# Fitting a minibinder to a helical face of ribonuclease VapC

This site on ribonuclease VapC, from a Verrucomicrobiota bacterium, posed a problem of mixed chemistry. Its helices carried leucine, valine and aromatic side chains among glutamates and arginines, so a binder had to cover greasy surface without stranding charges away from water.

Target sequence: MFLIDTNVFSELAKPEPNHGVVRWLADHENGIFISSITIAEIQSGIARLVPSRRRETLQSFLNTLRENYSGSIIPFAESDAIAWGFLDAQLHQKGRKIPARDSLLAATALARNLAIVTRNEKDFAPTEVKIVNPWKAPDR

Starting minibinder, 68 residues: MPDLTPEERAAFEKVEDRLRRDGVDLSKIDPERRARARRKVLAMFRAGEVDDDTFFQVYFIQLMRRPQ

Computed backbone of the complex, before any changes:
Amino acid sequence: MFLIDTNVFSELAKPEPNHGVVRWLADHENGIFISSITIAEIQSGIARLVPSRRRETLQSFLNTLRENYSGSIIPFAESDAIAWGFLDAQLHQKGRKIPARDSLLAATALARNLAIVTRNEKDFAPTEVKIVNPWKAPDR
Amino acid sequence: MPDLTPEERAAFEKVEDRLRRDGVDLSKIDPERRARARRKVLAMFRAGEVDDDTFFQVYFIQLMRRPQ
């Protein structure tokens, strides 16, 4: 089961999304989960845009995403917060630092035994989370 | 069922051709789920809620299997 990082959905919102990303999502449609933190990041990115037709259509994209995945959006619950505390201490002991938003996503994935789907493998490498990069998925 | 304009028909053909080029096998998608996705994106397009730039993205999301 998979927890989808923001950059996957940002790719999907592009005029010509990477075809490996599109194919990967289609091939794994039954196991996709989305963190509420990811929803927040996407909403923030849209809200920062200048009022425009593009902003309106991206909002429609996010609303469709939320509706379609309403049963698979994971809140950041207390158990995820506890997992984050352990992860943060482990990273501190290793002298490693990752972006705060990525650490929240990694904690959720670790607490719930999910693999993170992301382009940005380096940000998650110091964690022990399983990573899938659909930009590097082999052609079949 | 749908009375598509030529432009609307072309938009669906273009998007489904793109999906096939991406390696998405449309014949493996539940026909009712595909029909529902087509109706939903068409209604949104006619209402001005999506445009040519977001038609693919919204249609693709609607094609994805909904969790129960």

Nothing here was measured; every structure and outcome was a computed prediction.

In the starting model, the binder's third helix lay against target Leu12, Val22, Leu25 and Phe61, flanked by contacts from helices 1 and 2, a connecting loop and the C-terminal tail. Each mutant was made from the parent sequence, meaning the best design so far, and its changes were carried forward only if it improved on that parent.

## Helices 1 and 3 and the connecting loop

The first mutant combined Val50 to Ala, Phe56 to Leu and Gln62 to Val. Loop residue Val50 had grazed target Arg53, Thr57 and Ser60; on helix 3, Phe56 had covered target Pro17 and Val22, and Gln62 had met target Thr64. The predicted consequence was greatly weakened binding. The binder could not be placed reliably, so contacts offered no explanation, though losing the aromatic ring was one plausible cause.

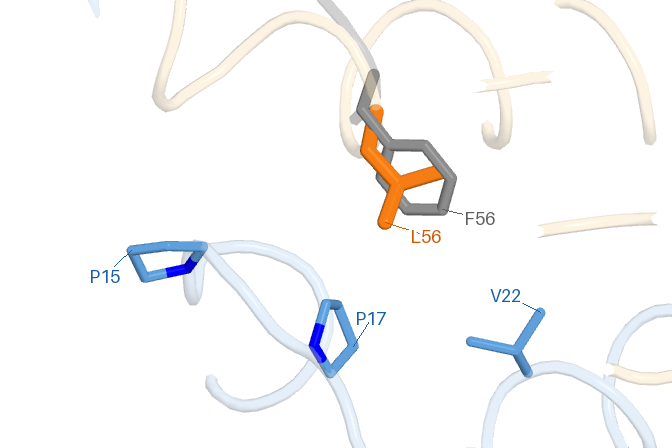
Phe56 to Leu near target Pro15, Pro17 and Val22, with the old side chain gray, the new one orange and target residues blue. Dashes in these pictures mark polar contacts in a single prediction; some don't hold up in repeat predictions, and the text doesn't count them.

Arg18 to Phe replaced a helix 1 residue that had brushed target Glu16 and Pro17. If this change was made, the model indicated, the binder would bind worse. No dependable arrangement emerged, leaving the reason unclear.

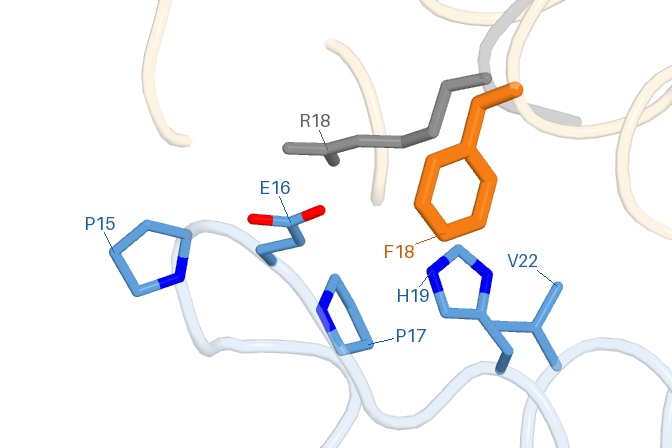
Arg18 to Phe beside target Glu16, Pro17, His19 and Val22.

Arg18 to Phe then came with Asp22 to Ala and Glu49 to Arg. On helix 1, Asp22 had rested against target His19 and Val22, while the loop backbone at Glu49 had hydrogen-bonded to target Ser60. Given these changes, the model expected improved binding, and this became the parent sequence. Phe18 lay across target Pro17, His19 and Val22, Ala22 added a backbone hydrogen bond to target Arg23, and Arg49 kept the loop's bond. Meanwhile, binder Gln57 lost its hydrogen bonds to the target backbone. Since Phe18 alone had hurt, context evidently mattered: perhaps removing the nearby carboxylate let the ring settle.

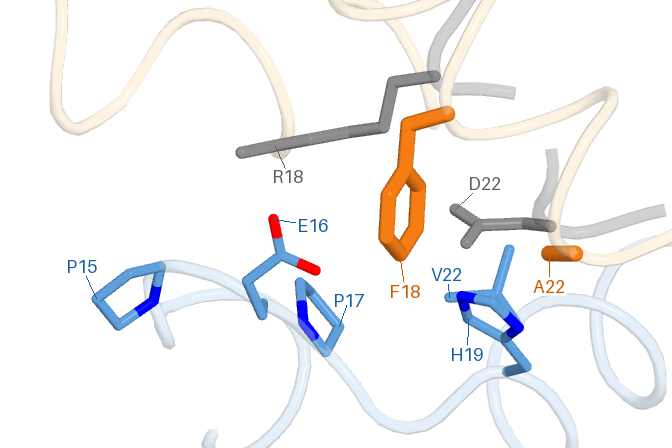
Arg18 to Phe and Asp22 to Ala, with target Pro17, His19 and Val22.

Next came Gln57 to Pro, early in helix 3, where glutamine had contacted target Leu12, Ala13 and Phe61. The computed effect was a much tighter hold, and the proline was carried forward. It sat against target Leu12 and Phe61, while binder Asp51 gained a hydrogen bond to target Thr57 and binder Phe60 regained contact with target Ala26. A compact nonpolar ring probably suited this spot better than an amide that had lost its partners, and proline is often tolerated near the start of a helix.

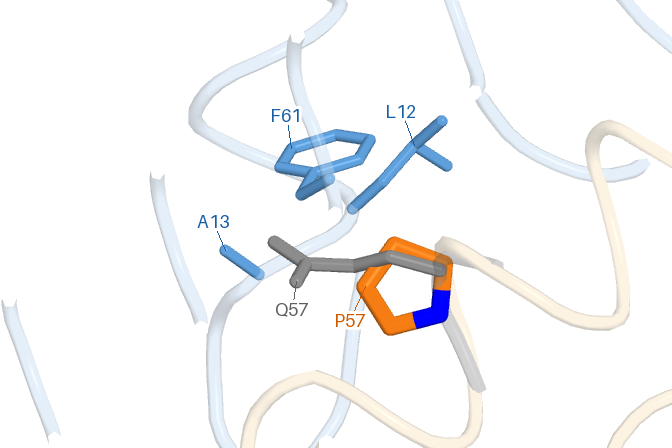
Gln57 to Pro among target Leu12, Ala13 and Phe61.

Phe18 to Ser, Phe56 to Met and Pro67 to Ala came together. Both phenylalanines had covered the patch around target Pro17 and Val22, and Pro67, in the tail, had leaned on target Tyr69 and Ser72. Compared with the parent sequence, this produced far looser predicted binding. Ser18 and Met56 only skimmed the surface, and Ala67 made no lasting contact. Lost nonpolar packing was the likely cause, although no single change could be blamed.

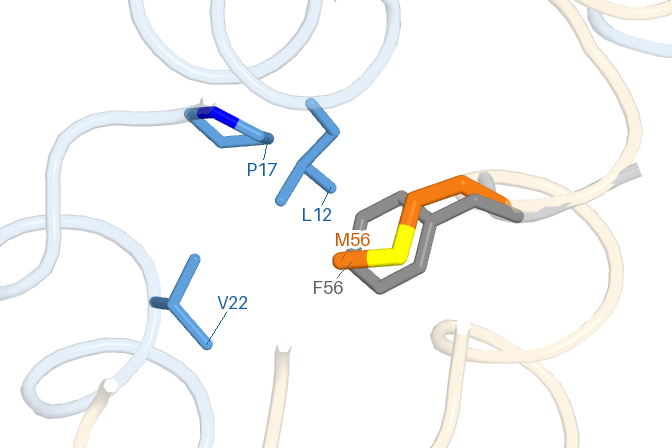
Phe56 to Met, with target Leu12, Pro17 and Val22.

## The middle of the interface and its borders

Another mutant carried Ala22 to Ser, Phe60 to Ile and Pro67 to Thr. Ala22 had touched target His19 and Val22; Phe60, on helix 3, had nestled among target Leu12, Val22, Leu25 and Ala26; and Pro67 had met target Tyr69 and Ser72. The modelled consequence was severely weakened binding. Ser22 hydrogen-bonded to target His19, but Ile60 and Thr67 both disengaged, which probably outweighed that bond.

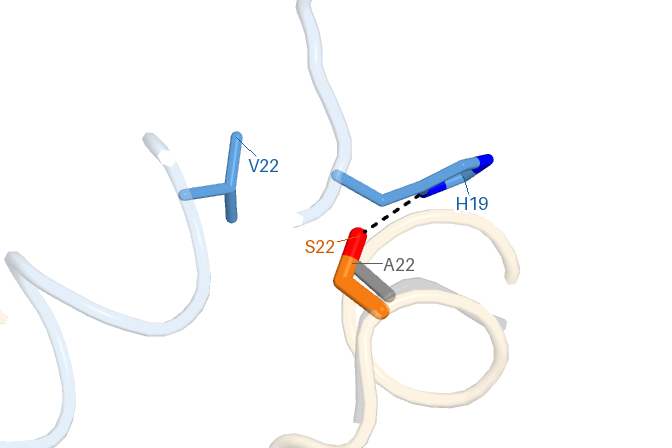
Ala22 to Ser beside target His19 and Val22.

Ala22 to Arg and Phe60 to His altered the same positions around target Val22, joined by Thr54 to Val, where helix 3 had touched target Thr57. With these changes made, the binder was predicted to bind far worse. Its placement became uncertain, so crowding by arginine and the cost of burying a polar histidine remained conjectures.

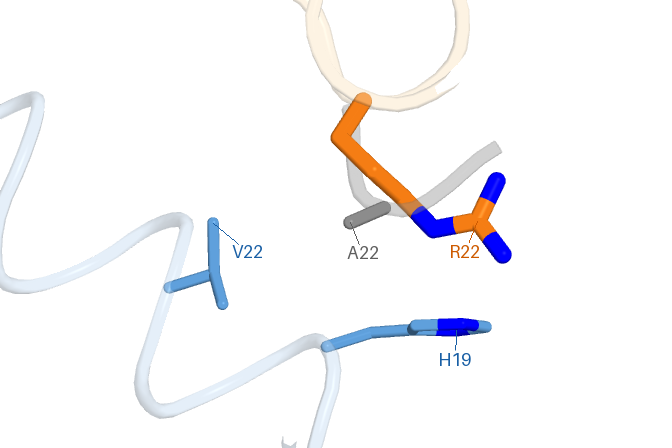
Ala22 to Arg, with target His19 and Val22.

Asp51 to Ala and Asp53 to Leu, both in the loop, accompanied Phe60 to Gln. Asp51 had hydrogen-bonded to target Thr57, Asp53 had formed a salt bridge with target Arg54, and Phe60 had occupied its nonpolar patch. Given this set, the model expected sharply diminished binding. Ala51 bonded to target Thr57 through its backbone, but Leu53 found no stable partner and Gln60 made only glancing contact. Losing the charge pair and the ring may both have counted.

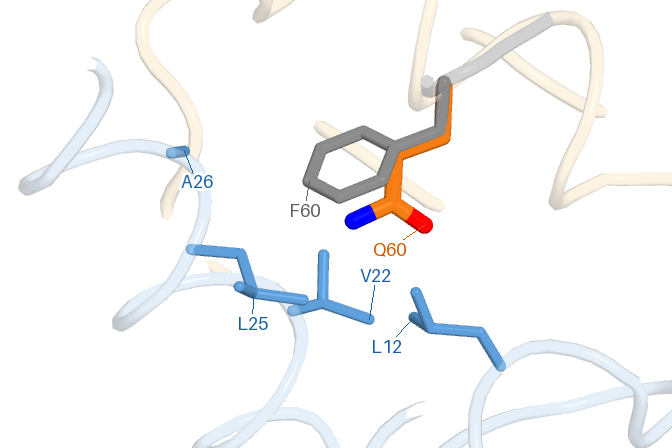
Phe60 to Gln, with target Leu12, Val22, Leu25 and Ala26.

Phe60 to Leu, in that same patch, came with Arg65 to Met and Pro67 to Ala. In the tail, Arg65 had formed a salt bridge with target Glu29, and Pro67 had contacted target Tyr69 and Ser72. The predicted effect was a much looser hold. Leu60 reached only target Leu12, Met65 shifted to target Asn68 and Tyr69, and Ala67 came away. Leucine apparently could not span the patch, though the tail's losses may also have contributed.

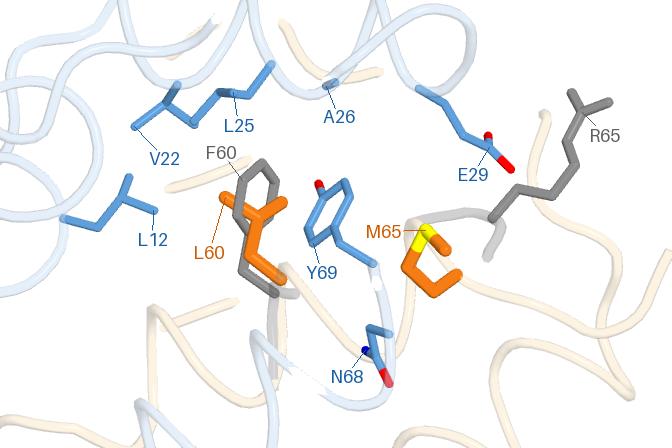
Arg65 to Met and Phe60 to Leu, with target Leu12, Leu25, Glu29, Asn68 and Tyr69.

Met44 to Asn, Val50 to Trp and Arg66 to Asp lay around the rim. Met44, on helix 2, had grazed target Ser60 and Thr64; the Val50 backbone had bonded to target Arg53; and Arg66 had touched target Asn68 and hydrogen-bonded to the backbone of target Glu67. Relative to the parent sequence, these produced looser computed binding. Trp50 kept its backbone bond and added contact with target Ser60, but Asn44 lost touch and Asp66 scarcely reached target Asn68. A carboxylate near target Glu67 may have been unfavorable.

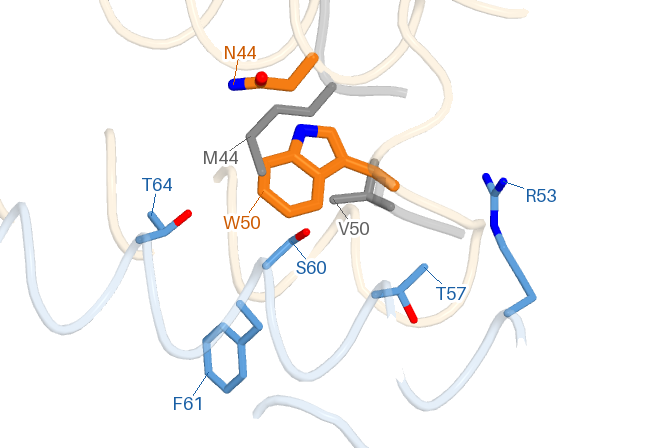
Val50 to Trp and Met44 to Asn, with target Arg53, Thr57, Ser60 and Thr64.

Phe60 to Trp, made alone, enlarged the ring lying among target Leu12, Val22, Leu25 and Ala26. The predicted consequence was greatly weakened binding. Tryptophan retained only the target leucines, suggesting that the larger indole could not seat itself as the phenyl ring had.

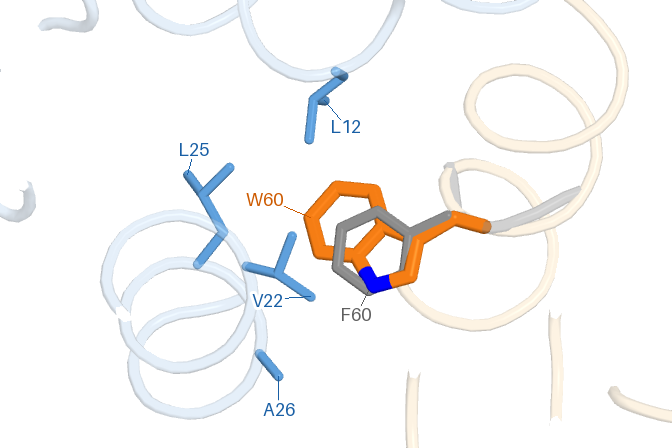
Phe60 to Trp, with target Leu12, Val22, Leu25 and Ala26.

Pro57 to Ser, Phe60 to Leu and Gln62 to Phe all fell on helix 3. Pro57 had contacted target Leu12 and Phe61, Phe60 the adjoining patch, and Gln62 target Thr64. If so changed, the binder was expected to bind much worse. Ser57 hydrogen-bonded to the backbone of target Leu12, which Leu60 hardly reached, and Phe62 stayed on target Thr64. Binder Ala22 and Phe56 also lost packing, so the new bond probably could not repay a wider loosening.

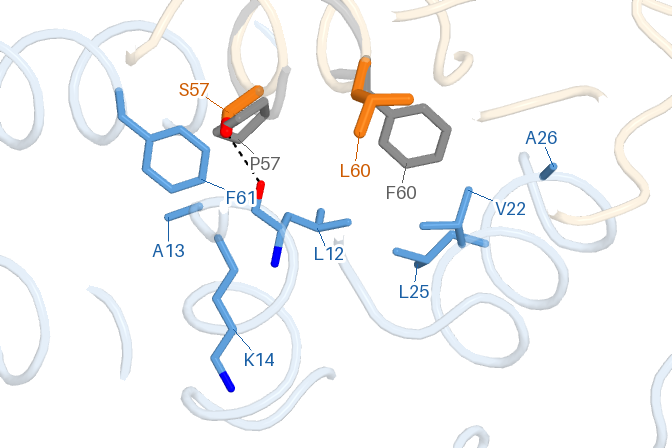
Pro57 to Ser and Phe60 to Leu, with target Leu12, Val22, Leu25 and Phe61.

Ala22 to Ser then appeared alone, where alanine had touched target His19 and Val22 and bonded through its backbone to target Arg23. Given this change, the model expected essentially unaltered binding, and the parent kept alanine. Serine gained a hydrogen bond to target His19 and lost the backbone bond, seemingly an even trade. That pointed to Ile60, Thr67 or both as the trouble in the earlier Ser22 mutant.

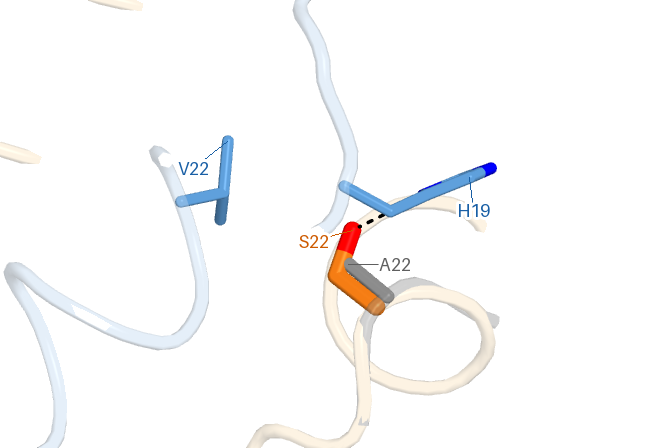
Ala22 to Ser, with target His19 and Val22.

## The tail and helices 2 and 3

Arg33 to Asp, Val58 to Leu and Arg65 to Tyr came next. Arg33, on helix 2, and Arg65 had both formed salt bridges with target Glu29, while Val58, on helix 3, had touched target Phe61. The computed effect was a far looser hold. Leu58 added target Thr64 and Tyr65 lay against target Leu25, Glu29 and Tyr69, but Asp33 made no persistent contact. The arginine bridges vanished, as did that between binder Lys40 and target Glu67, suggesting that added packing could not replace charge pairing.

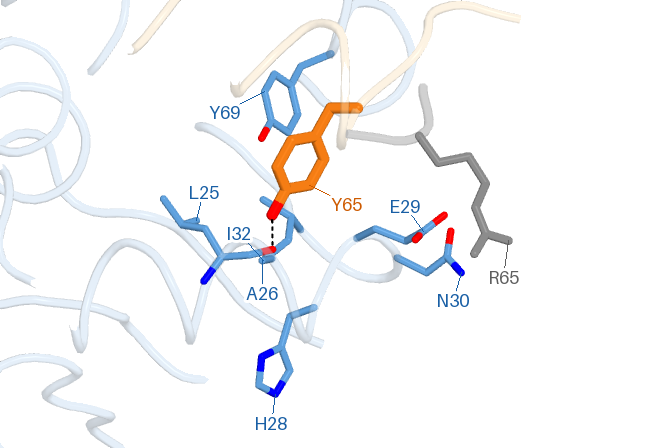
Arg65 to Tyr, with target Leu25, Glu29, Asn30 and Tyr69.

Phe60 to Tyr, Arg65 to Gln and Pro67 to Leu changed the central ring, a partner of target Glu29, and the contact with target Tyr69 and Ser72. Against the parent sequence, they produced looser predicted binding. Tyr60 kept most of the ring's packing and hydrogen-bonded to the backbone of target Val22 and Ala26; Gln65 moved to target Asn68, and Leu67 detached. The tail may therefore have accounted for part of the loss.

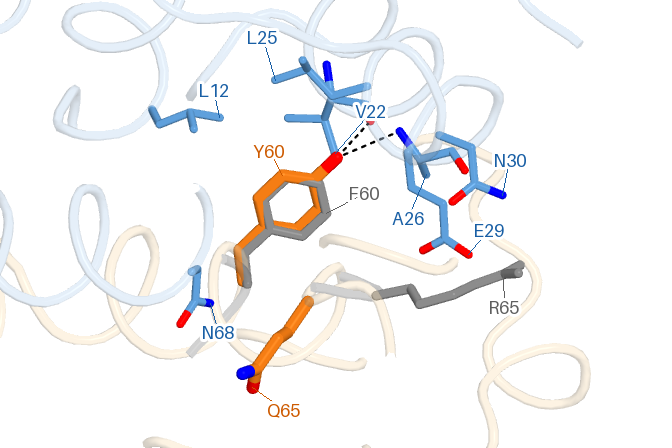
Phe60 to Tyr and Arg65 to Gln, with target Val22, Leu25, Ala26, Glu29 and Asn68.

Ala22 to Lys, Met44 to Leu and Phe60 to Leu followed. Ala22 and Phe60 had both bordered target Val22, and Met44 had lightly touched target Ser60 and Thr64. The modelled consequence was greatly weakened binding. There was no trustworthy complex to interpret, although the result matched those of the other Leu60 mutants.

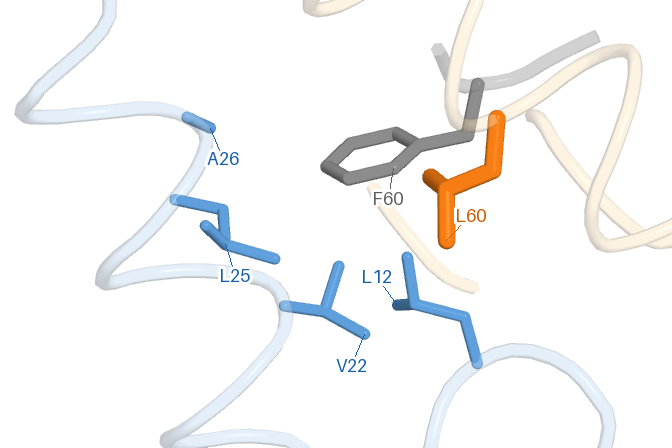
Phe60 to Leu laid onto the earlier design's pose, with target Leu12, Val22, Leu25 and Ala26.

Phe60 to Ala, by itself, left only a methyl group facing target Leu12, Val22, Leu25 and Ala26. If this change was made, the prediction ran, the binder would bind worse. Ala60 held no consistent contact, and binder Phe18 and Phe56 both lost target Val22, so the ring probably helped seat its neighbors. The penalty was smaller than with tryptophan, perhaps because a gap was easier to accommodate than excess bulk.

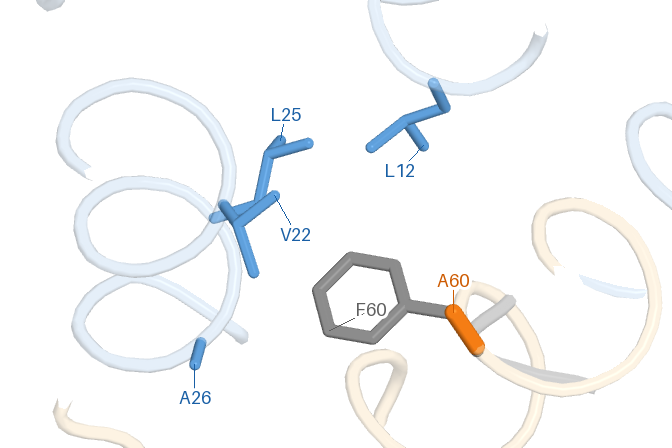
Phe60 to Ala, with target Leu12, Val22, Leu25 and Ala26.

Glu7 to Arg, Met44 to Gln and Arg66 to Pro were made together. Glu7, on helix 1, had no regular target partner; Met44 had skimmed target Ser60 and Thr64; and Arg66 had engaged target Glu67 and Asn68. Given these changes, the model expected improved binding, and all were kept. Gln44 hydrogen-bonded to target Thr64 and Pro66 rested on target Tyr69, while Arg7 stayed unengaged and binder Asp51 lost its bond to target Thr57. Glutamine may have reached where the shorter asparagine had not, and proline may have stiffened the tail, but no change was tested alone.

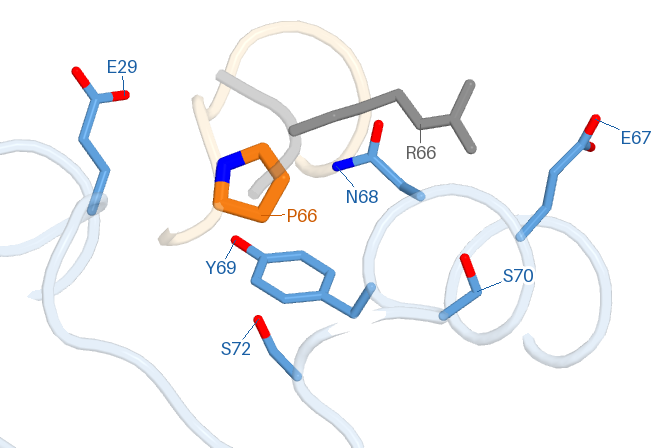
Arg66 to Pro, with target Glu67, Asn68, Tyr69 and Ser72.

## The whole interface

That mutant was the best overall, with a confidently modelled interface and far better predicted binding than the start. It carried Glu7 to Arg, Arg18 to Phe, Asp22 to Ala, Met44 to Gln, Glu49 to Arg, Gln57 to Pro and Arg66 to Pro.

Final sequence: MPDLTPRERAAFEKVEDFLRRAGVDLSKIDPERRARARRKVLAQFRAGRVDDDTFFPVYFIQLMRPPQ

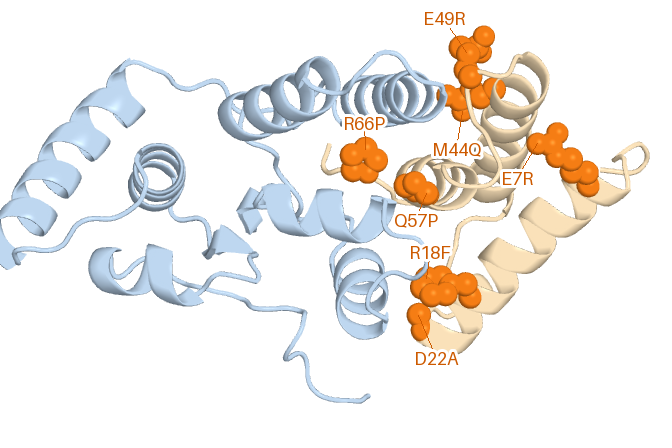
The final complex, with the target pale blue, the binder pale orange and side chains that differ from the start as orange spheres.

The predictions favored a closely fitted nonpolar center on helix 3. The clearest evidence supported binder Pro57 against target Leu12 and Phe61, and binder Phe60 among target Leu12, Val22, Leu25 and Ala26. Every mutant that replaced Phe60 fared worse, whether the substitute was larger, smaller, aliphatic or polar.

Evidence elsewhere came mostly from combined changes. Around target Pro17 and Val22, the predictions favored phenylalanines at binder positions 18 and 56, with a small residue, alanine or serine, at 22. At the rim they favored binder Gln44 beside target Thr64, tail prolines at 66 and 67, and keeping the arginines at 33 and 65 near target Glu29. The things to avoid, on these predictions, were Phe18 without its accompanying changes, long basic side chains at 22, new carboxylates facing target glutamates and, above all, giving up the phenyl ring at 60.